# Exploring a minibinder for a bacterial N-acetyltransferase domain

The target is a bacterial N-acetyltransferase domain-containing protein.

Target sequence: MIRRMEERDITPLAKLFLQGRRQTFHWVDPSLFHLDDFIEQTRGEEIWVAERGGTVCGFIAVWQPEHFVHHLYVASDWHGQGIGRALLEHGLADSPCKASLKVATRNTAAVAFYHRLGWQHGNETGYCEITGPWCKLCRE

Starting binder: MRLVKRYTRKVQRAYREARSSGDERRAREAARAAFAEFAAEAGRALERNRGVRRYVGRELRRSVPDDLVNAFLHQFRDPQ

Predicted starting complex, target first:
Amino acid sequence: MIRRMEERDITPLAKLFLQGRRQTFHWVDPSLFHLDDFIEQTRGEEIWVAERGGTVCGFIAVWQPEHFVHHLYVASDWHGQGIGRALLEHGLADSPCKASLKVATRNTAAVAFYHRLGWQHGNETGYCEITGPWCKLCRE
Amino acid sequence: MRLVKRYTRKVQRAYREARSSGDERRAREAARAAFAEFAAEAGRALERNRGVRRYVGRELRRSVPDDLVNAFLHQFRDPQ
């Protein structure tokens, strides 16, 4: 089930986000990721939640003015069940134009995931002090 | 940090002064122009330092509307 985030989801999503970033960015000192990052990172963004049997198992955060996928995380116990794809489709369902995201180049699993779904590299690249070089991916 | 503080105050002044002598639309235009300068002159500091982004967000929200601050800071958002 995919639904809009509710206030009751904030605590489990903050924990999911913290754990997900620490696991994903294994080359980064985990103390650089904080529980309050979820609220801070998603300020002003639209959030959809994946729920299975009353348990929050993933989310997507979209900056709607630019159709930008800021974060997409699925709890590791729920990987491989198409939840990430479903969240992405739901979060961009009313986006008739191009969508984009930034991904750390060392986050090879995410890059592979988006490539399998037809996302392509855009021209923009940059550097994040914490996670290193990143590139932009785009969808038409 | 000295440069970041200077541009933070510049955005605040641009918004406040345009708001007091004009309407909300003019104030937003003034803030956006000052934000563009802020990004051009100090964007690297914002990109590289989470603490700087937190400071800037907190200070700007004292007088600049949330949606403008969010739109400005969003260009420095962390990757996946």

Every structure and every effect on binding described here is a computer prediction, not a measurement.

## Trial 1

Q: What do R50H, in the binder's third helix, and Q80L, at the tip of its tail, do together?

A: The pair is predicted to be harmful, so the starting design remains the baseline. R50 forms salt bridges with the target's D36, D37 and E40, which the shorter, mostly neutral histidine loses. L80 keeps glutamine's packing and backbone hydrogen bonds, but cannot make its side-chain bonds to target Y114 and the V69 backbone. Either loss could be responsible.

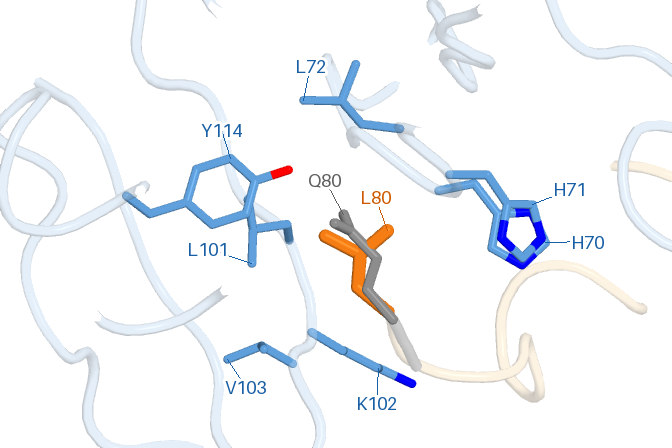
Q80L, with the old side chain gray, the new one orange, and target H70, H71, L72, L101, K102, V103 and Y114 blue. Throughout, dashed lines are the polar contacts of just the one model drawn; a bond that most other predictions lack is treated as absent in the text.

## Trial 2

Q: How does R54K, in helix 3, fare?

A: It is predicted to be tolerated, and the baseline stays. Lysine loses arginine's salt bridge with target E40, but still rests against that residue and pairs with D36. Keeping the positive charge may be enough.

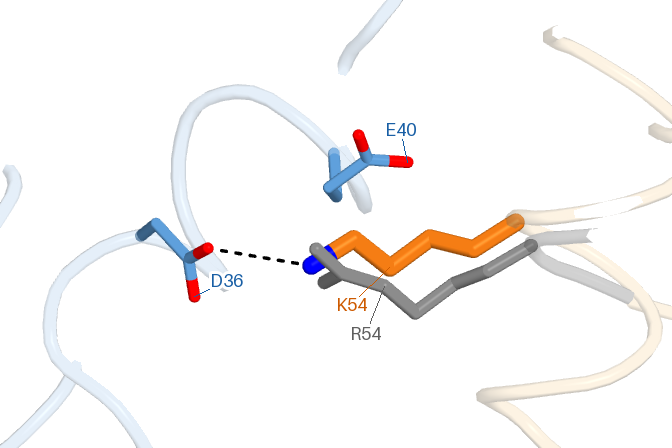
R54K beside target D36 and E40.

## Trial 3

Q: What happens with N70L, in helix 4?

A: The predicted effect is neutral, and the replacement is not kept. Asparagine lies against target R43 and W63, leucine against R43 alone. Elsewhere, binder D66 gains a salt bridge to target R43 while binder R54 loses its bridge to target D36, so the changes may cancel.

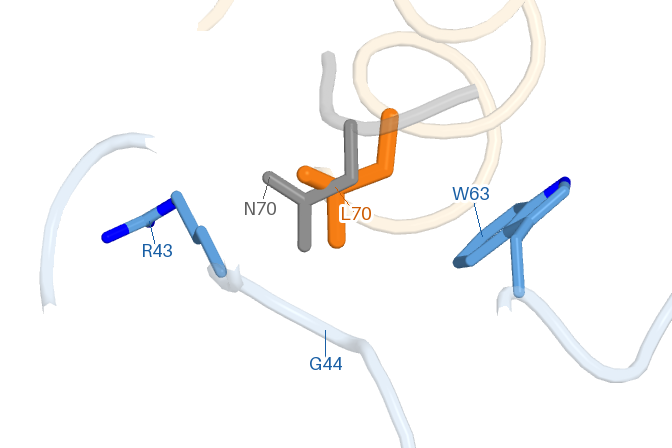
N70L with target R43, G44 and W63.

## Trial 4

Q: What does shortening the last side chain with Q80N do?

A: It is predicted to be damaging and is dropped. The variant cannot be placed reliably on the target, so its contacts are unknown. Asparagine's amide may fall short of target V69 and Y114, which glutamine reaches.

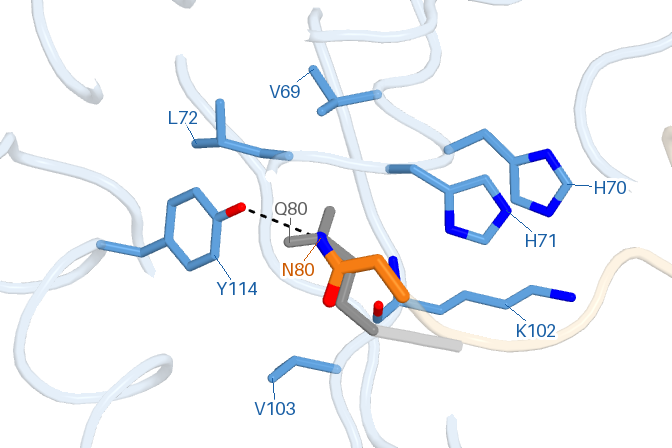
Q80N among target residues including V69, H70, H71 and Y114.

## Trial 5

Q: What about lengthening an acidic side chain in the tail, with D78E?

A: This replacement is predicted to be advantageous and enters the baseline. Glutamate preserves the salt bridge to target R21 and the hydrogen bonds to Q41 and H70, and now packs against C128. Binder R50 also shifts, trading its bridge to target E40 for hydrogen bonds to L32 and E129, though it nears the positive R21. The extra reach plausibly improves the fit.

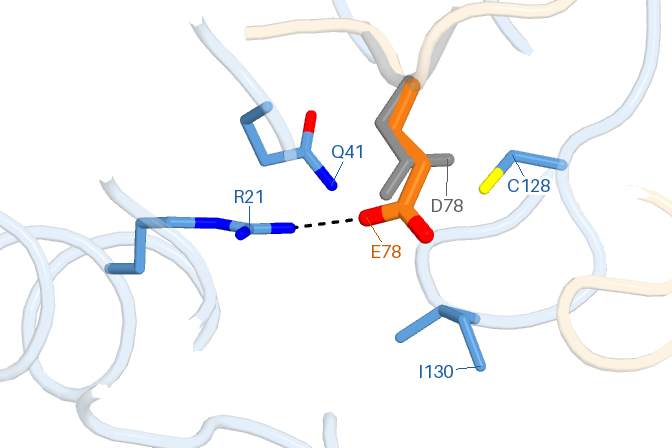
D78E with target R21, Q41, C128 and I130.

## Trial 6

Q: Does R77K, next door in the tail, matter?

A: It is predicted to be harmless, with no gain, so arginine stays. Lysine retains the salt bridge to target E45 and the contact with H70. It gives up a hydrogen bond to the target's R43 backbone, but adds packing against W63 and F68 and a backbone hydrogen bond to K102, apparently an even trade.

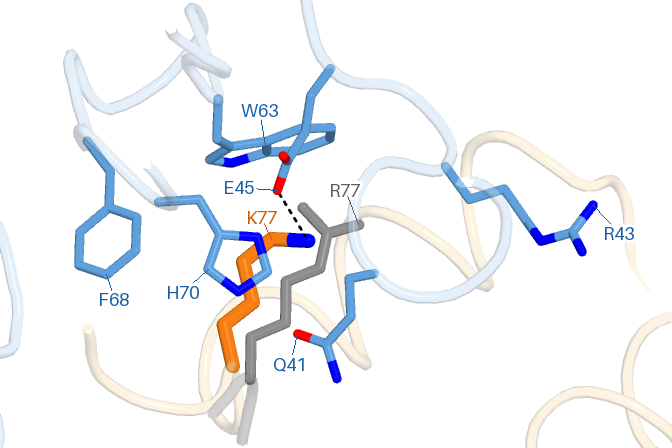
R77K near target R43, E45, W63, F68 and H70.

## Trial 7

Q: What follows from F76P, at the end of helix 4, combined with E78D?

A: The predicted effect is strongly negative, and neither is kept. No dependable bound structure emerges. F76 only grazes target K102, but proline restricts the backbone and could misdirect the tail. E78D also undoes the earlier gain, so proline's share is uncertain.

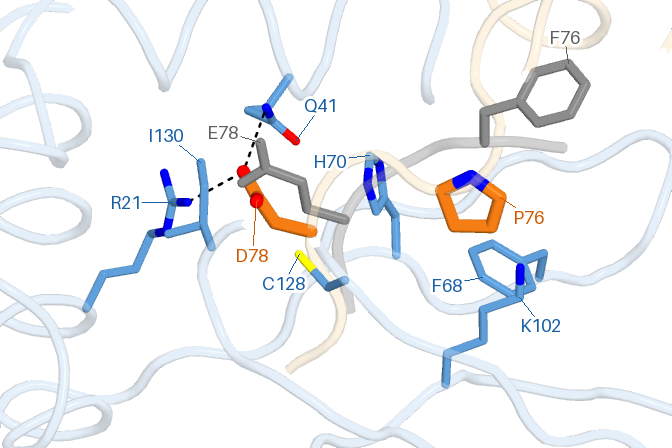
F76P and E78D with target residues including R21, Q41, K102 and C128.

## Trial 8

Q: How does an aromatic tip, Q80F, perform?

A: It is predicted to be harmful, and Q80 stays. The ring packs against target H71, L72, Y73, A110 and Y114, and the backbone bonds to K102 and A104 survive. The hydrogen bonds to V69 and Y114 disappear, and hydrophobic contact seems not to make up for them.

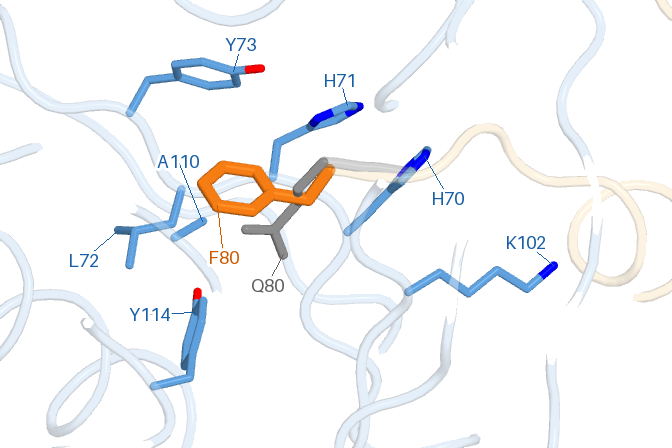
Q80F among target residues including H71, L72, Y73, A110 and Y114.

## Trial 9

Q: What is the effect of F76D with Q80L?

A: Together they are predicted to be very damaging, leaving the baseline as it is. The modelled complex is too uncertain to read contacts from. Leucine lacks glutamine's hydrogen-bonding amide, and aspartate might unsettle the end of helix 4, but both explanations are inferences.

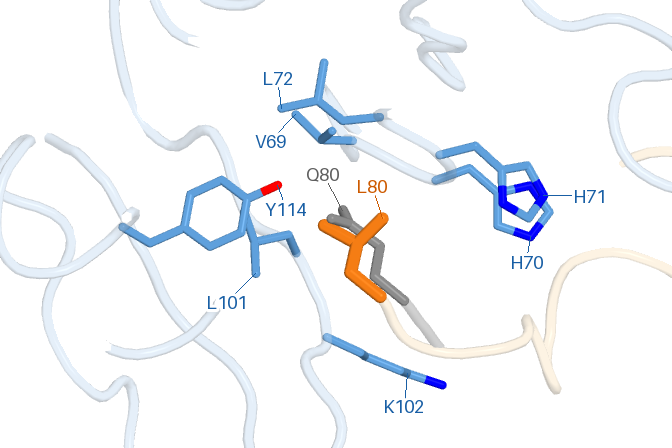
Q80L near target residues including V69, H70, H71 and Y114.

## Trial 10

Q: What does D66S do in helix 4?

A: The predicted effect is negligible, and D66 is retained. Neither aspartate nor serine makes lasting contact with the target here.

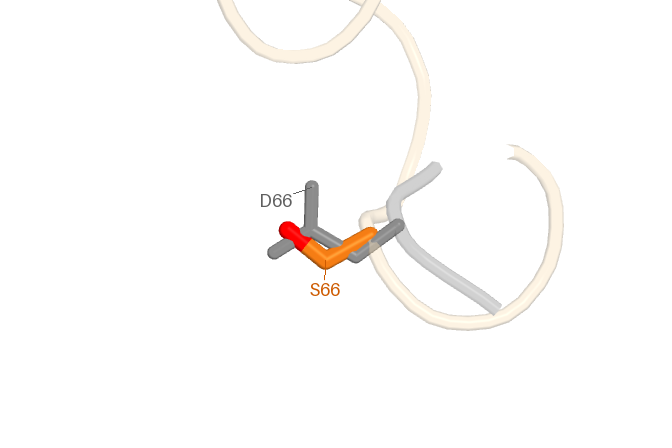
D66S, with no target residue close enough to draw.

## Trial 11

Q: And Q75L, further along that helix?

A: It is predicted to be helpful and joins E78 in the baseline. The contacts do not explain why. Q75 makes a backbone hydrogen bond to target K102, whereas L75 only brushes it, and binder Q80 loses its packing against target V103.

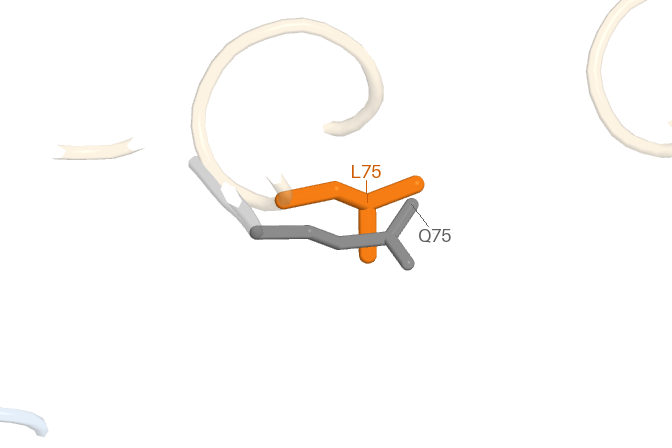
Q75L, with no target residue within drawing range.

## Trial 12

Q: What comes of adding a charge to helix 2 with A40R?

A: The replacement is predicted to be tolerated but is not adopted. Neither the small alanine nor the long arginine steadily engages the target.

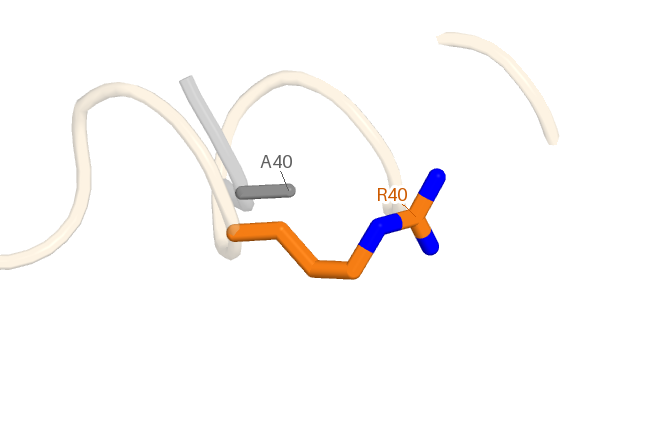
A40R, with no target residue near enough to show.

## Trial 13

Q: How do E47Q, in helix 2, and E78D fare as a pair?

A: The predicted effect is negative, so both are discarded. Position 47 hardly meets the target in either form. D78 still pairs with target R21 but loses C128, and binder R50 loses its hydrogen bonds to target L32 and E129. This mirrors trial 5 and points toward the shorter acid, although E47Q may contribute.

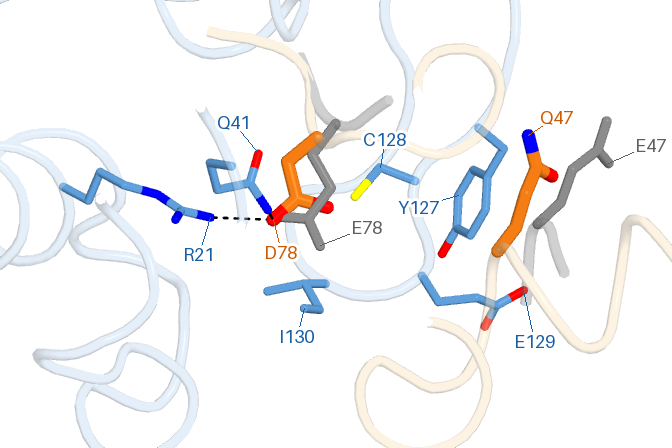
E47Q and E78D with target R21, Q41, Y127, C128, E129 and I130.

## Trial 14

Q: What if the tail takes both E78Q and Q80I?

A: The combination is predicted to be severely harmful and is set aside. Neutral Q78 has only a hydrogen bond to target R21 in place of the salt bridge, and loses its bond to Q41. I80 still packs, but without hydrogen bonds to target V69 and Y114. Both polar losses probably matter, though their effects cannot be separated.

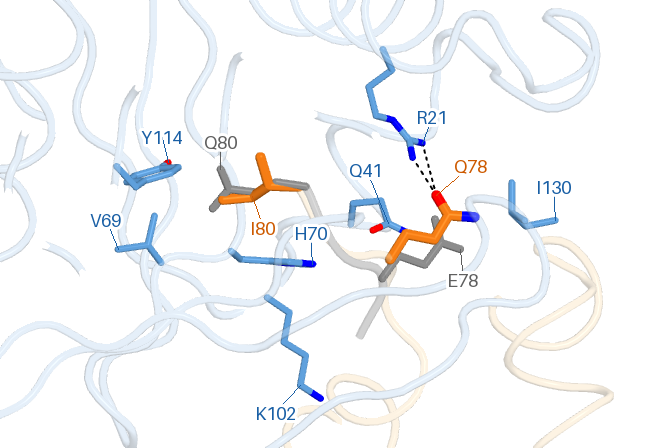
E78Q and Q80I with target residues including R21, Q41, V69 and Y114.

## Trial 15

Q: What does the charge reversal E47R bring?

A: It is predicted to be harmless, and the baseline is unchanged. Glutamate's faint contact with target E129 vanishes. Binder R48 gains a salt bridge to that residue while binder R50 loses its hydrogen bonds to target L32 and E129, perhaps balancing out.

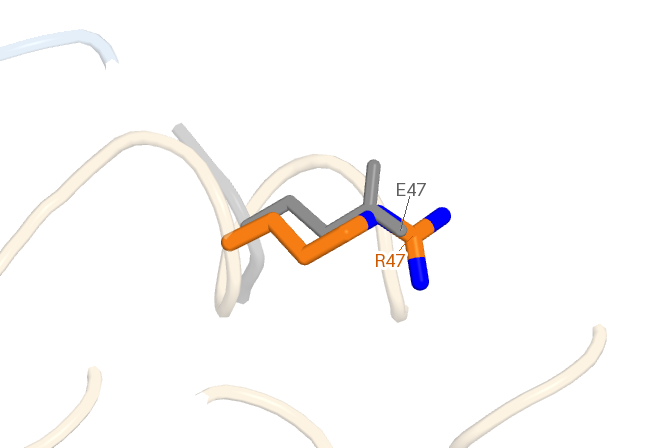
E47R, with no target residue close enough to appear.

## Trial 16

Q: How about Q12I, in helix 1?

A: Essentially no change is predicted, and Q12 stays. Whether polar or hydrophobic, this position has no stable target contact.

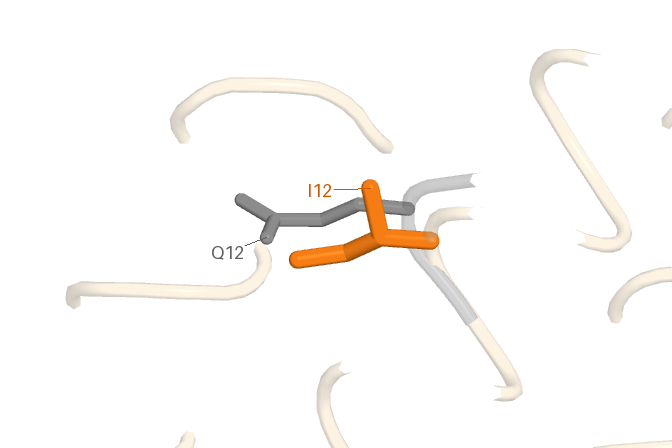
Q12I, with the target too distant to draw.

## Trial 17

Q: What happens when F76Y accompanies R77K?

A: The predicted effect is positive, and both enter the baseline. Y76 lightly touches target K102, where F76 has no steady contact. In this baseline R77 pairs with target E66 and sits near the positive K102. Lysine pairs with E45 instead, adds packing against W63 and avoids that like-charge approach. Yet R77K alone is neutral in trial 6, on an earlier baseline, so the gain cannot be assigned to either replacement.

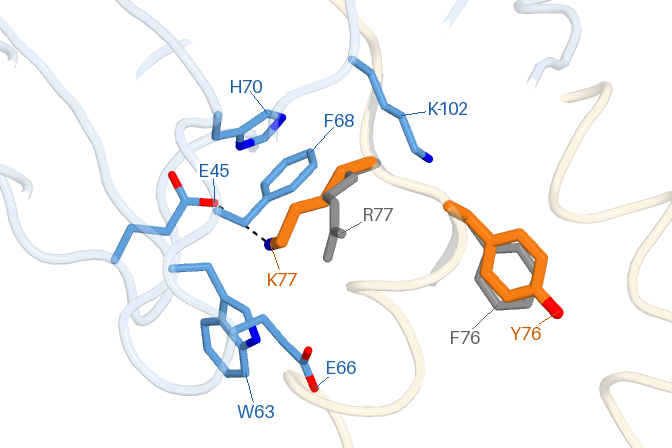
F76Y and R77K with target E45, W63, E66, F68, H70 and K102.

## Trial 18

Q: What does T8V do in helix 1?

A: It is predicted to be tolerated, without improving on the baseline, and is left out. Valine swaps a hydroxyl for a methyl at a position with no persistent target contact before or after.

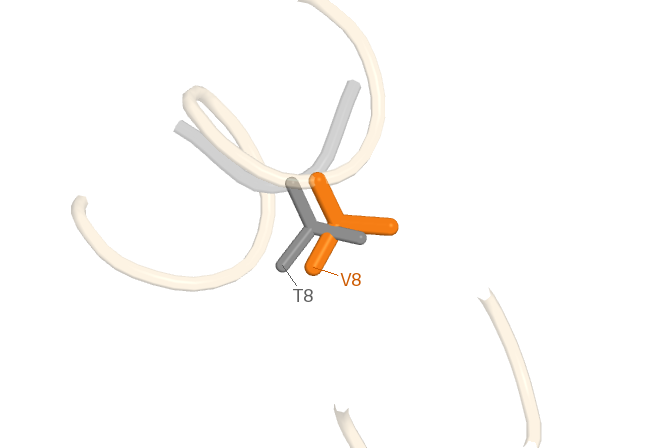
T8V, with no target residue in drawing range.

## What this target wants from a binder

The best design carries Q75L, F76Y, R77K and D78E, and is predicted to bind far better than the start, with a confidently modelled interface.

Final binder: MRLVKRYTRKVQRAYREARSSGDERRAREAARAAFAEFAAEAGRALERNRGVRRYVGRELRRSVPDDLVNAFLHLYKEPQ

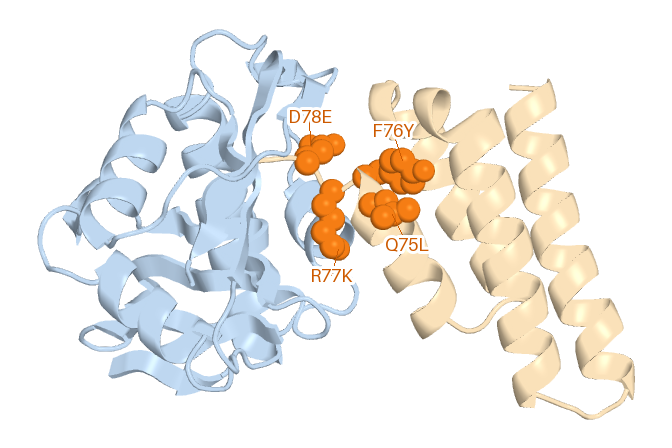
The final complex, with the target pale blue, the binder pale orange and side chains that differ from the start as orange spheres.

The predictions favor a tail with precise polar contacts. Binder position 78 prefers glutamate, which pairs with target R21 and reaches C128. Position 80 prefers glutamine, whose side chain bonds to target V69 and Y114 while its backbone pairs with K102 and A104. Between them, P79, never varied, nestles against target residues including V103 and W134. Position 77 accepts lysine or arginine near the target's E45 and E66.

The helices add support. Binder N70 and H74 rest on target W63, while the positive R50 and R54 face the target's acidic patch around D37. Leucine is favored at binder position 75, for unclear reasons, as is tyrosine at 76 alongside K77. The replacements tried singly at 8, 12, 40, 47 and 66 make little predicted difference.

The predictions argue against shorter or hydrophobic side chains at 80 and a shorter acid at 78. Neutralizing 78, histidine at 50, and proline or aspartate at 76 also look risky, though each appears only in a pair.